# Side-chain swaps in a minibinder against a CapF C-terminal domain protein

The target was a bacterial protein containing the C-terminal domain of CapF, a capsular polysaccharide assembling protein.

Target sequence: MKMNVDNRGSFTELVHTLNCGQVSINISKPGITKGEHWHNTKWEQFIVVSGHGLIQLRKEGTDEVLDYEVSGDKIQSVIMLPGYTHNIINLSDTEDLVTVMYCNEIFDPNRPDTYFDKVEK

Starting binder, an 88-residue helical minibinder: GLSFFELADRYFNLLLDIFRRGKGKKTISKKDVKALEKLAKRMLKKAGGDKKKIAMAKAFLTLARIFRKDPEKAGALREFAAQFDIVN

Predicted complex (target, then binder):
Amino acid sequence: MKMNVDNRGSFTELVHTLNCGQVSINISKPGITKGEHWHNTKWEQFIVVSGHGLIQLRKEGTDEVLDYEVSGDKIQSVIMLPGYTHNIINLSDTEDLVTVMYCNEIFDPNRPDTYFDKVEK
Amino acid sequence: GLSFFELADRYFNLLLDIFRRGKGKKTISKKDVKALEKLAKRMLKKAGGDKKKIAMAKAFLTLARIFRKDPEKAGALREFAAQFDIVN
Repeated sequence: MKMNVDNRGSFTELVHTLNCGQVSINISKPGITKGEHWHNTKWEQFIVVSGHGLIQLRKEGTDEVLDYEVSGDKIQSVIMLPGYTHNIINLSDTEDLVTVMYCNEIFDPNRPDTYFDKVEK
Repeated sequence: GLSFFELADRYFNLLLDIFRRGKGKKTISKKDVKALEKLAKRMLKKAGGDKKKIAMAKAFLTLARIFRKDPEKAGALREFAAQFDIVN
């Protein structure tokens, strides 16, 4: 199982299967933005299970930013298609943002398929 | 006893079992929440000073405590997992 931890929070891999890709738990501290990247073949699905956040998407090469306000109070999923740079922002000043994340591909360090581009320029 | 990663594996398999048993149900039982929480606490003890292991154990504990506070979130997450054939 793989994870990343720093002062911004944590990302913890839950499941690693041959057919289902990767499911992870992300914890973002108050005010933290994560993401700011797009993928060429990977797609992701985010479900906020606790807290209050904003997921923003922008198709590479365009200017329109799509905003999805999300909360643990009403469970919903947001899909991050290939070619869309995306982020997830913790809108709370006090509470952690807890997100269950699915990615259709298992992370391969020899083929990261993750490219930085801020959603809002 | 069990290693850190054996405990993590048990947590995950218990969660899958809970989701499979809960098909058609919206909530998770208090017994199941307590079982997940106990496994996460054991992971935290086995983590020692390893910062990455501590963070993993805390994430598992956080998820169990979210289910304790709001058991209906287990049903919502189960529906998400079912879309990817993780539990079906």

The site lay mostly on the target's β-strands, where nonpolar residues such as Met3, Leu14, Val15, Val23, Ile25 and Val100 were joined by Thr12, Gln45 and Tyr102. Loops contributed Met1, Trp43 and Ile75, among others.

All structures, and every gain, loss or tie reported here, were computational estimates rather than measurements. Each candidate carried one swap and was compared with the working design, the best binder up to that point.

## 1. K52E

The expectation from modeling was that K52E, a charge reversal in helix 3, left binding about unchanged. Neither binder could be placed reliably on the target, so no contacts could be compared. The starting binder remained the working design.

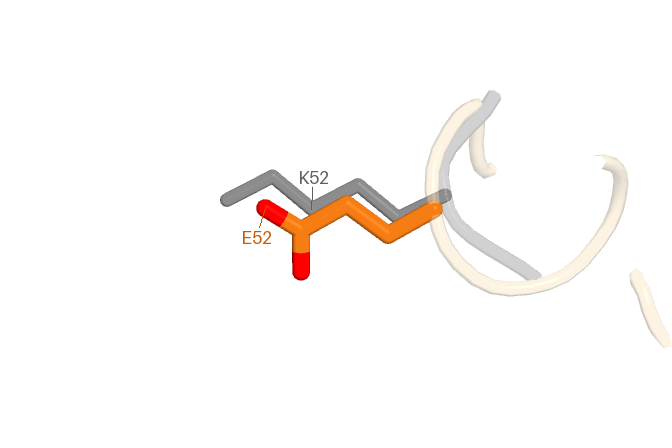
Close-up of K52E, with the old binder laid onto the new pose, the old side chain gray and the new one orange; target residues, blue elsewhere, are too distant to appear. These views use one predicted model apiece and draw its polar contacts as dashes; the description keeps to bonds found in a majority of the models.

## 2. K73L

Modeling suggested that, upon K73L in helix 4, the binder lost affinity for the target. The binding pose was uncertain with either the charged lysine or the nonpolar leucine, so contacts offered no explanation. Lys73 was retained.

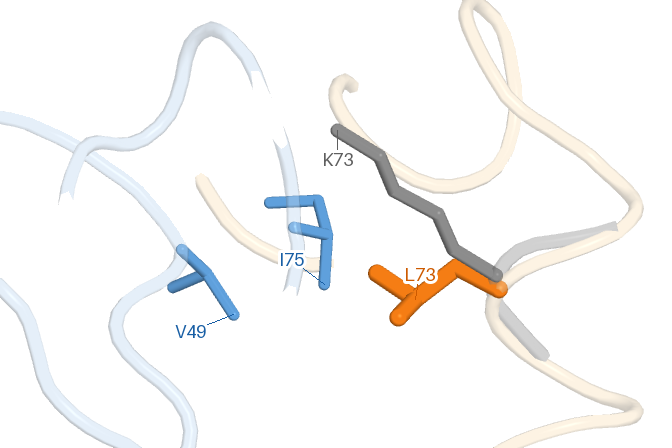
K73L near target Val49 and Ile75, with the old binder laid onto the new pose.

## 3. F12E

Candidate F12E was predicted to be strongly affinity-enhancing. With Phe12 in helix 1, the binder had no well-defined placement; with Glu12 it adopted one, in which the new side chain lay against target Met1 and Leu14. This position may have suited a flexible side chain, able to pack with its stem and expose a polar tip to water, better than a rigid aromatic ring. The candidate became the working design.

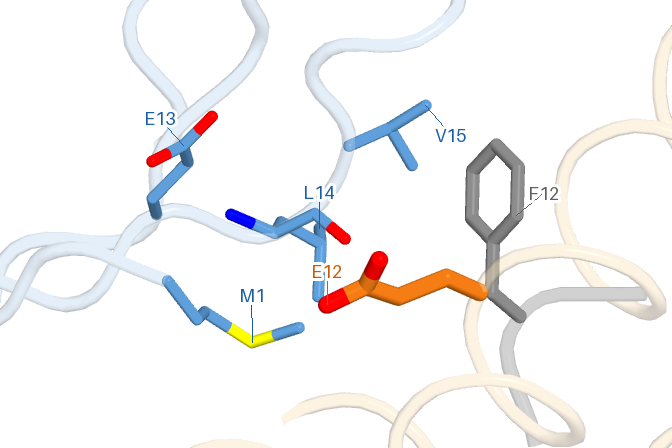
F12E with target Met1, Glu13, Leu14 and Val15.

## 4. E12R

Once E12R was made, the binder was predicted to grip the target more tightly than the working design did. Arg12 kept the glutamate's contacts with target Met1 and Leu14 and added hydrogen bonds to the backbone of Glu13 and Leu14. In helix 4, binder Phe80 moved from target Ile75 to Gln45, Val100 and Tyr102, while binder Leu77 left target Ile47 and Val49.

Since both charges improved on phenylalanine, arginine's further advantage plausibly came from its reach and its ability to donate hydrogen bonds. Arg12 was carried forward.

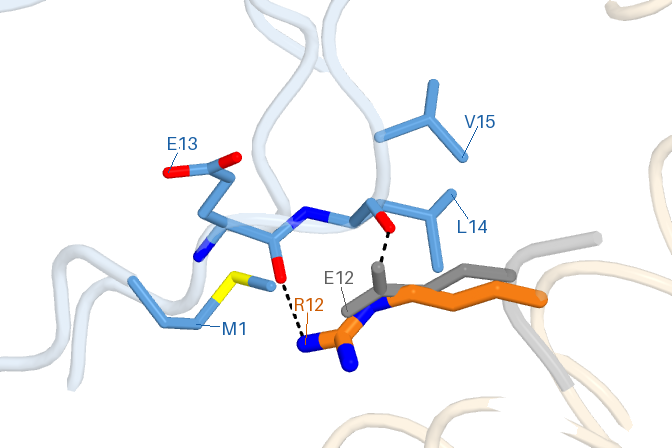
E12R with target Met1, Glu13, Leu14 and Val15.

## 5. F84Q

When the binder took on F84Q in helix 4, its predicted engagement with the target was preserved. Phe84 had rested against target Trp43, Gln45 and Tyr102, and Gln84 kept the aromatic partners only. Binder Phe80 lost target Gln45, Val100 and Tyr102, but binder Ile66 and Leu77 reached target Val49, and Leu77 also met Ile47, perhaps in compensation. The swap was not kept.

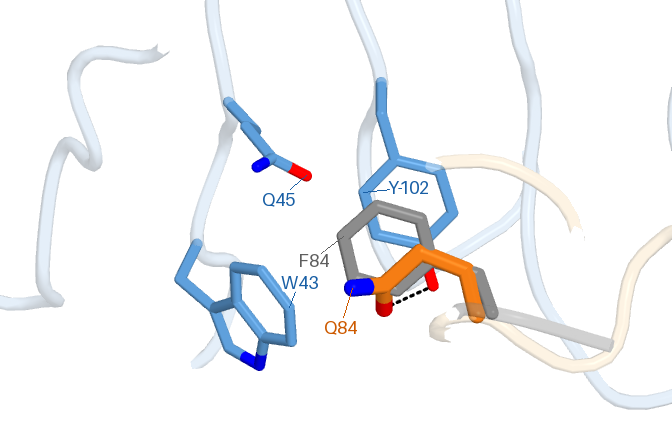
F84Q beside target Trp43, Gln45 and Tyr102.

## 6. L63I

With L63I in helix 3, the binder appeared to match the working design in computed affinity. Leu63 had touched target Leu14 and Ile25, whereas the β-branched isoleucine reached only Ile25. Binder Ala59 and Phe60 also settled against Ile25, suggesting that this nonpolar patch could absorb a small change of shape. Leu63 stayed.

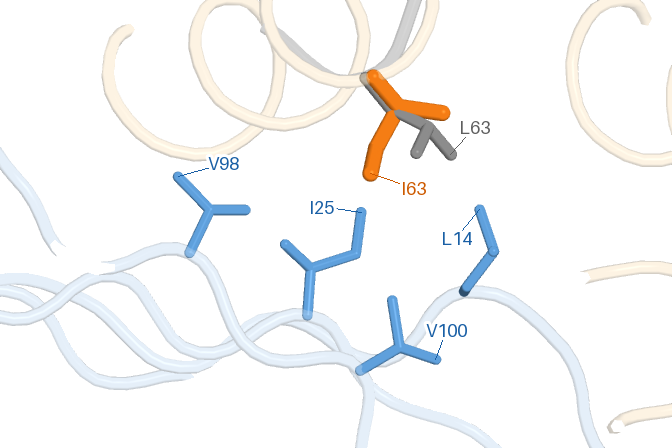
L63I among target Leu14, Ile25, Val98 and Val100.

## 7. Q83M

The computed estimate was that Q83M, in helix 4, made little difference to binding. Gln83 had formed a hydrogen bond to target Gln45, which methionine only grazed. Binder Ala59, Ile66 and Leu77 gained contact with target Thr12, Val49 and Ile47, respectively, while binder Phe80 lost target Val100. The hydrogen bond was apparently either minor or offset by the new packing. The working design was unchanged.

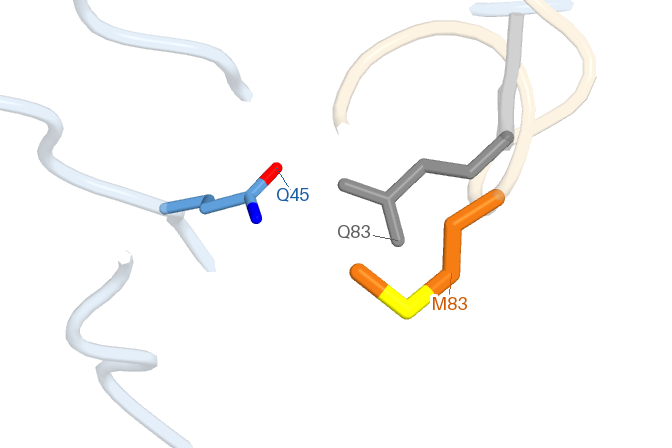
Q83M beside target Gln45.

## 8. M56A

Modeling suggested that, upon M56A in helix 3, the binder gained affinity. Alanine contacted target Met3 and Thr12, just as methionine had. In helix 1, binder Phe4 and Phe5 now reached target Met3, and binder Ala8 reached target Met1. Binder Arg12 gave up its bond to the target Glu13 backbone, and binder Ile86 left target Val23.

Removing bulk probably let the target's N-terminal methionines nestle closer to helix 1. Ala56 joined Arg12 in the working design.

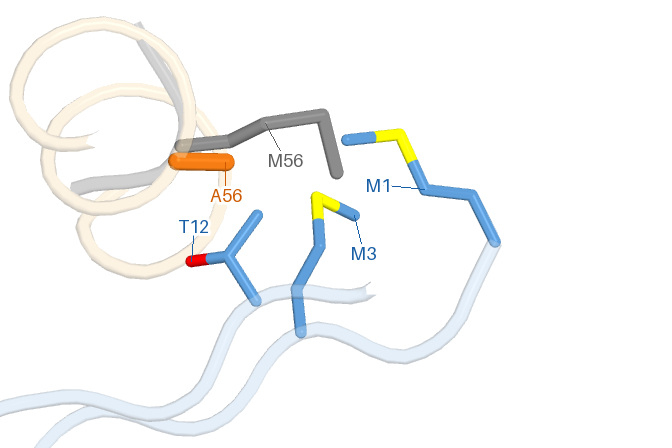
M56A with target Met1, Met3 and Thr12.

## 9. F84N

Candidate F84N was predicted to be affinity-preserving. Asn84 lost the ring's contact with target Trp43, stayed against Tyr102 and replaced packing against Gln45 with a hydrogen bond. Binder Lys73 and Ile86 picked up target Gly72 and Val23, respectively. The polar bond may have made up for the lost nonpolar surface, but without a net gain Phe84 was retained.

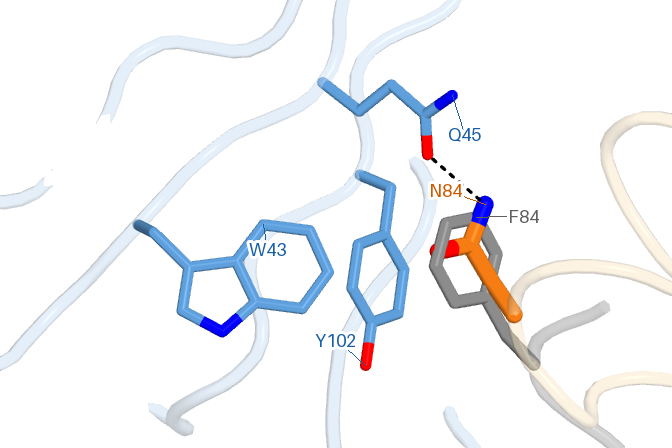
F84N beside target Trp43, Gln45 and Tyr102.

## 10. F5S

Once F5S was made in helix 1, the binder was expected to hold the target about as tightly as before. Phe5 had lain against target Met1 and Met3; serine made no lasting contact, and binder Ala8 also lost Met1. The ring therefore seemed to contribute little despite touching the target. The swap was set aside.

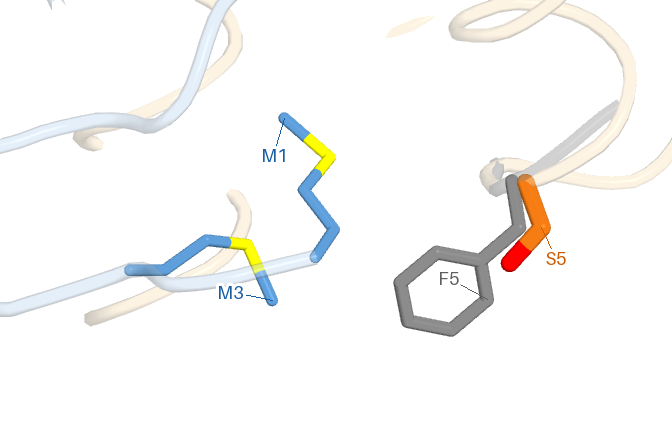
F5S near target Met1 and Met3.

## 11. F84Q

When the binder took on F84Q again, now alongside Ala56, its modeled engagement was preserved. This time Gln84 gave up target Trp43, kept Tyr102 and hydrogen-bonded to Gln45, as asparagine had. Binder Leu77 gained target Ile47 and Val49, while binder Leu16 lost target Val15. An amide again seemed an even trade for the ring, and Phe84 stayed.

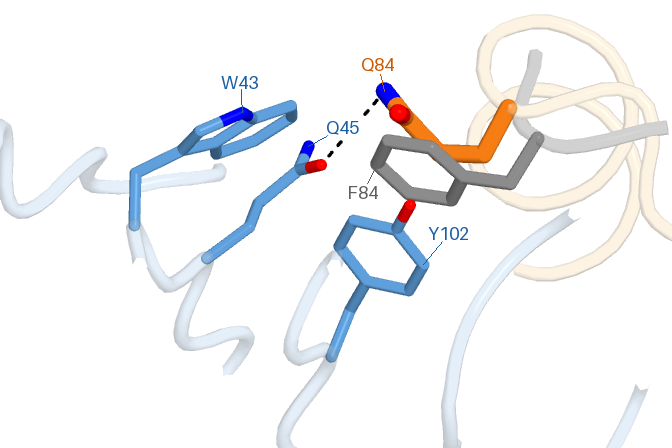
F84Q with target Trp43, Gln45 and Tyr102.

## 12. A81F

With A81F in helix 4, the binder was predicted to outbind the working design. Ala81 had made no consistent contact, whereas Phe81 reached target Val15 and Val23. Binder Thr62 also met target Ile27. The ring probably covered nonpolar strand surface that a methyl group was too short to bury. Phe81 was carried forward with Arg12 and Ala56.

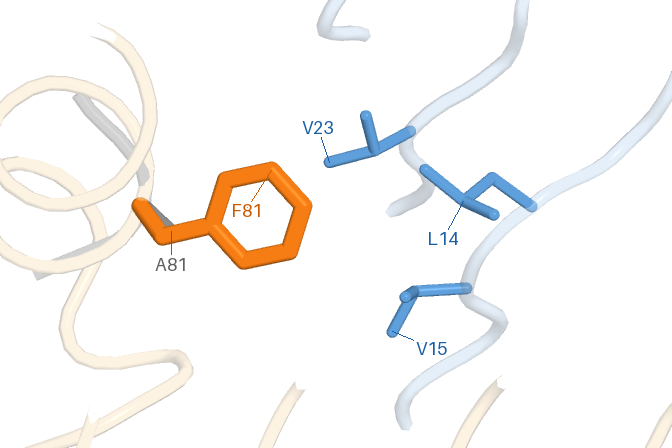
A81F with target Leu14, Val15 and Val23.

## 13. F84N

The expectation for F84N, now alongside Phe81, was essentially unchanged binding. Asn84 again lost target Trp43, kept Tyr102 and hydrogen-bonded to Gln45, while binder Gln83 lost its own bond to Gln45. Binder Lys73, Phe80 and Ile86 gained target Gly72, Ser77 and Val23, respectively. One amide seemed to have taken over the other's role, and the swap was not adopted.

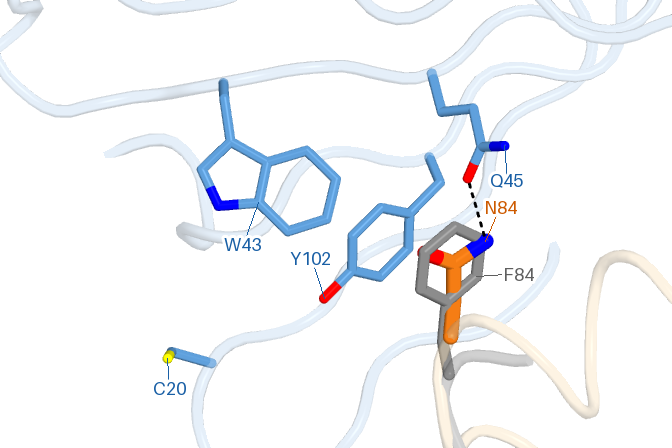
F84N among target Cys20, Trp43, Gln45 and Tyr102.

## 14. F5K

Modeling suggested that, upon F5K, the binder retained its affinity. Lysine did not sustain the ring's contacts with target Met1 and Met3, and binder Thr62 parted from target Ile27. Together with the serine result, this implied that binder position 5 was peripheral. The working design kept Phe5.

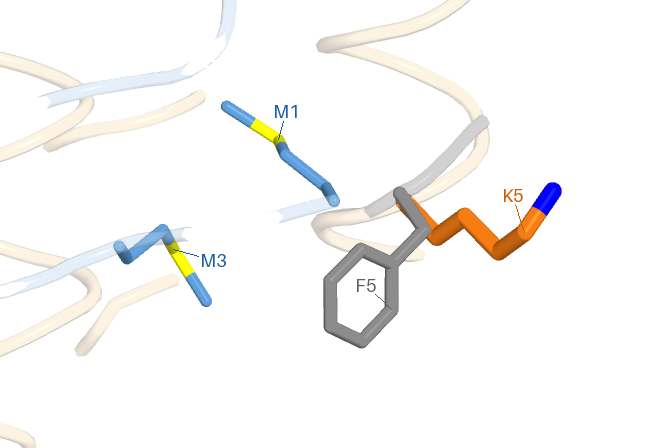
F5K near target Met1 and Met3.

## 15. Q83K

Candidate Q83K was computed to be affinity-preserving. Lys83 lost the glutamine's hydrogen bond to target Gln45 and found no stable partner. Binder Phe80 shifted from target Gln45, Val100 and Tyr102 to Gln76 and Ser77, and binder Phe84 gained target Ile47. As with methionine, the hydrogen bond appeared dispensable. The swap was not carried forward.

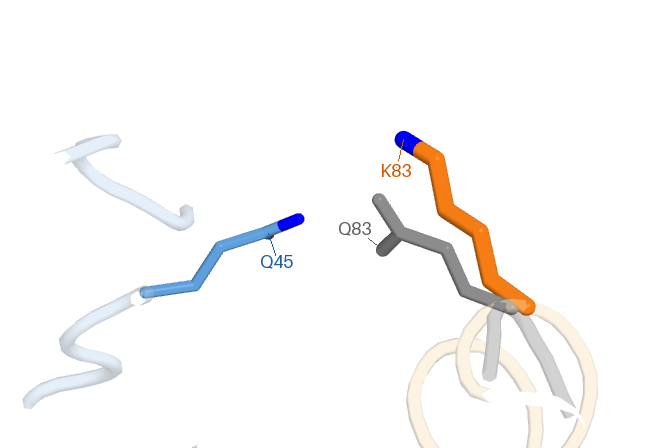
Q83K beside target Gln45.

## 16. F84M

Once F84M was made, the predicted grip stayed close to that of the working design. Methionine kept target Tyr102 but lost Trp43 and Gln45, and binder Phe80 shifted as it had with Q83K. A flexible nonpolar chain seemed an adequate substitute for the ring, but offered no reason to replace it.

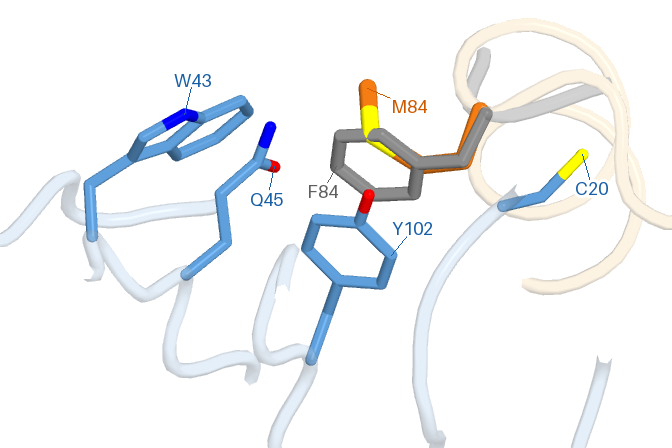
F84M among target Cys20, Trp43, Gln45 and Tyr102.

## 17. F84I

When the binder took on F84I, its engagement was predicted to be preserved. Of the ring's target partners, Ile84 likewise retained only Tyr102. Binder Phe80 lost target Val100, binder Gln83 its bond to target Gln45, and binder Ile86 its contact with target Thr17. The contacts did not explain why these losses cost so little. Phe84 was retained.

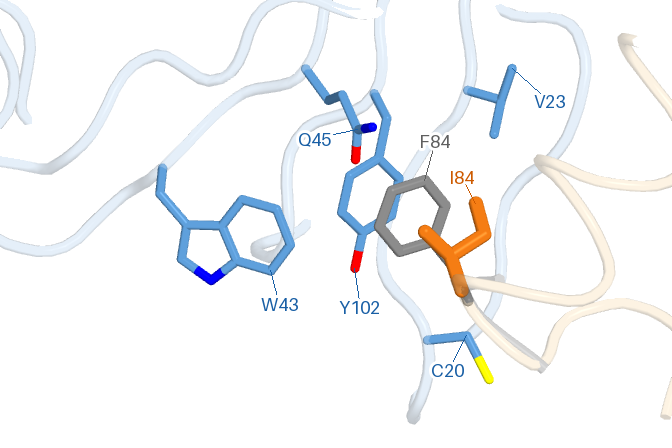
F84I among target Cys20, Val23, Trp43, Gln45 and Tyr102.

## The best design and what the predictions favored

Candidate 12 was the best overall. It differed from the starting binder by F12R, M56A and A81F, had a confidently modeled interface and was predicted to bind far better.

Final sequence: GLSFFELADRYRNLLLDIFRRGKGKKTISKKDVKALEKLAKRMLKKAGGDKKKIAAAKAFLTLARIFRKDPEKAGALREFFAQFDIVN

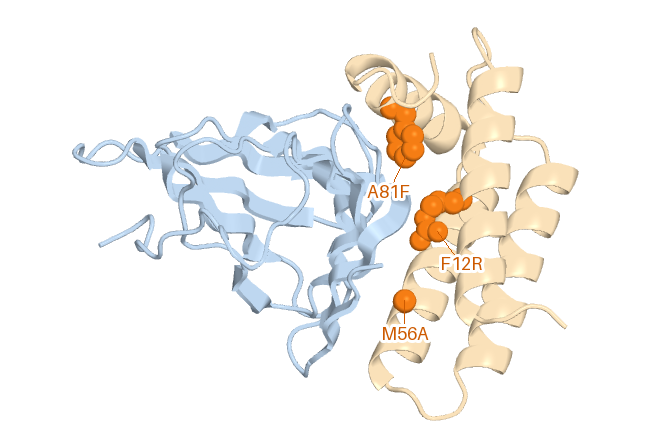
The final complex, with the target pale blue, the binder pale orange and side chains that differ from the start shown as orange spheres.

The predictions favored a largely nonpolar face built from helices 1, 3 and 4. Binder Tyr11, Leu15 and Phe60 gathered around target Leu14, binder Phe60 and Leu63 covered target Ile25, and binder Leu77 and Phe80 met target Val100. Of these, only position 63 was varied, and it accepted isoleucine.

The clearest preferences were for a long hydrogen-bond donor at binder position 12, reaching the target Leu14 backbone; a small residue at 56, against target Met3 and Thr12; and a large nonpolar ring at 81, over target Val15 and Val23. Binder positions 5, 83 and 84 tolerated every replacement tried, with position 84 always keeping contact with target Tyr102.

Lysine was preferred at binder position 73, possibly for the hydrogen bonds it made to the backbone of target Val49 and Gly72 in the final model. The choices to avoid, according to the predictions, were leucine there, phenylalanine at 12, a bulky methionine at 56 and a side chain too short to reach the target at 81.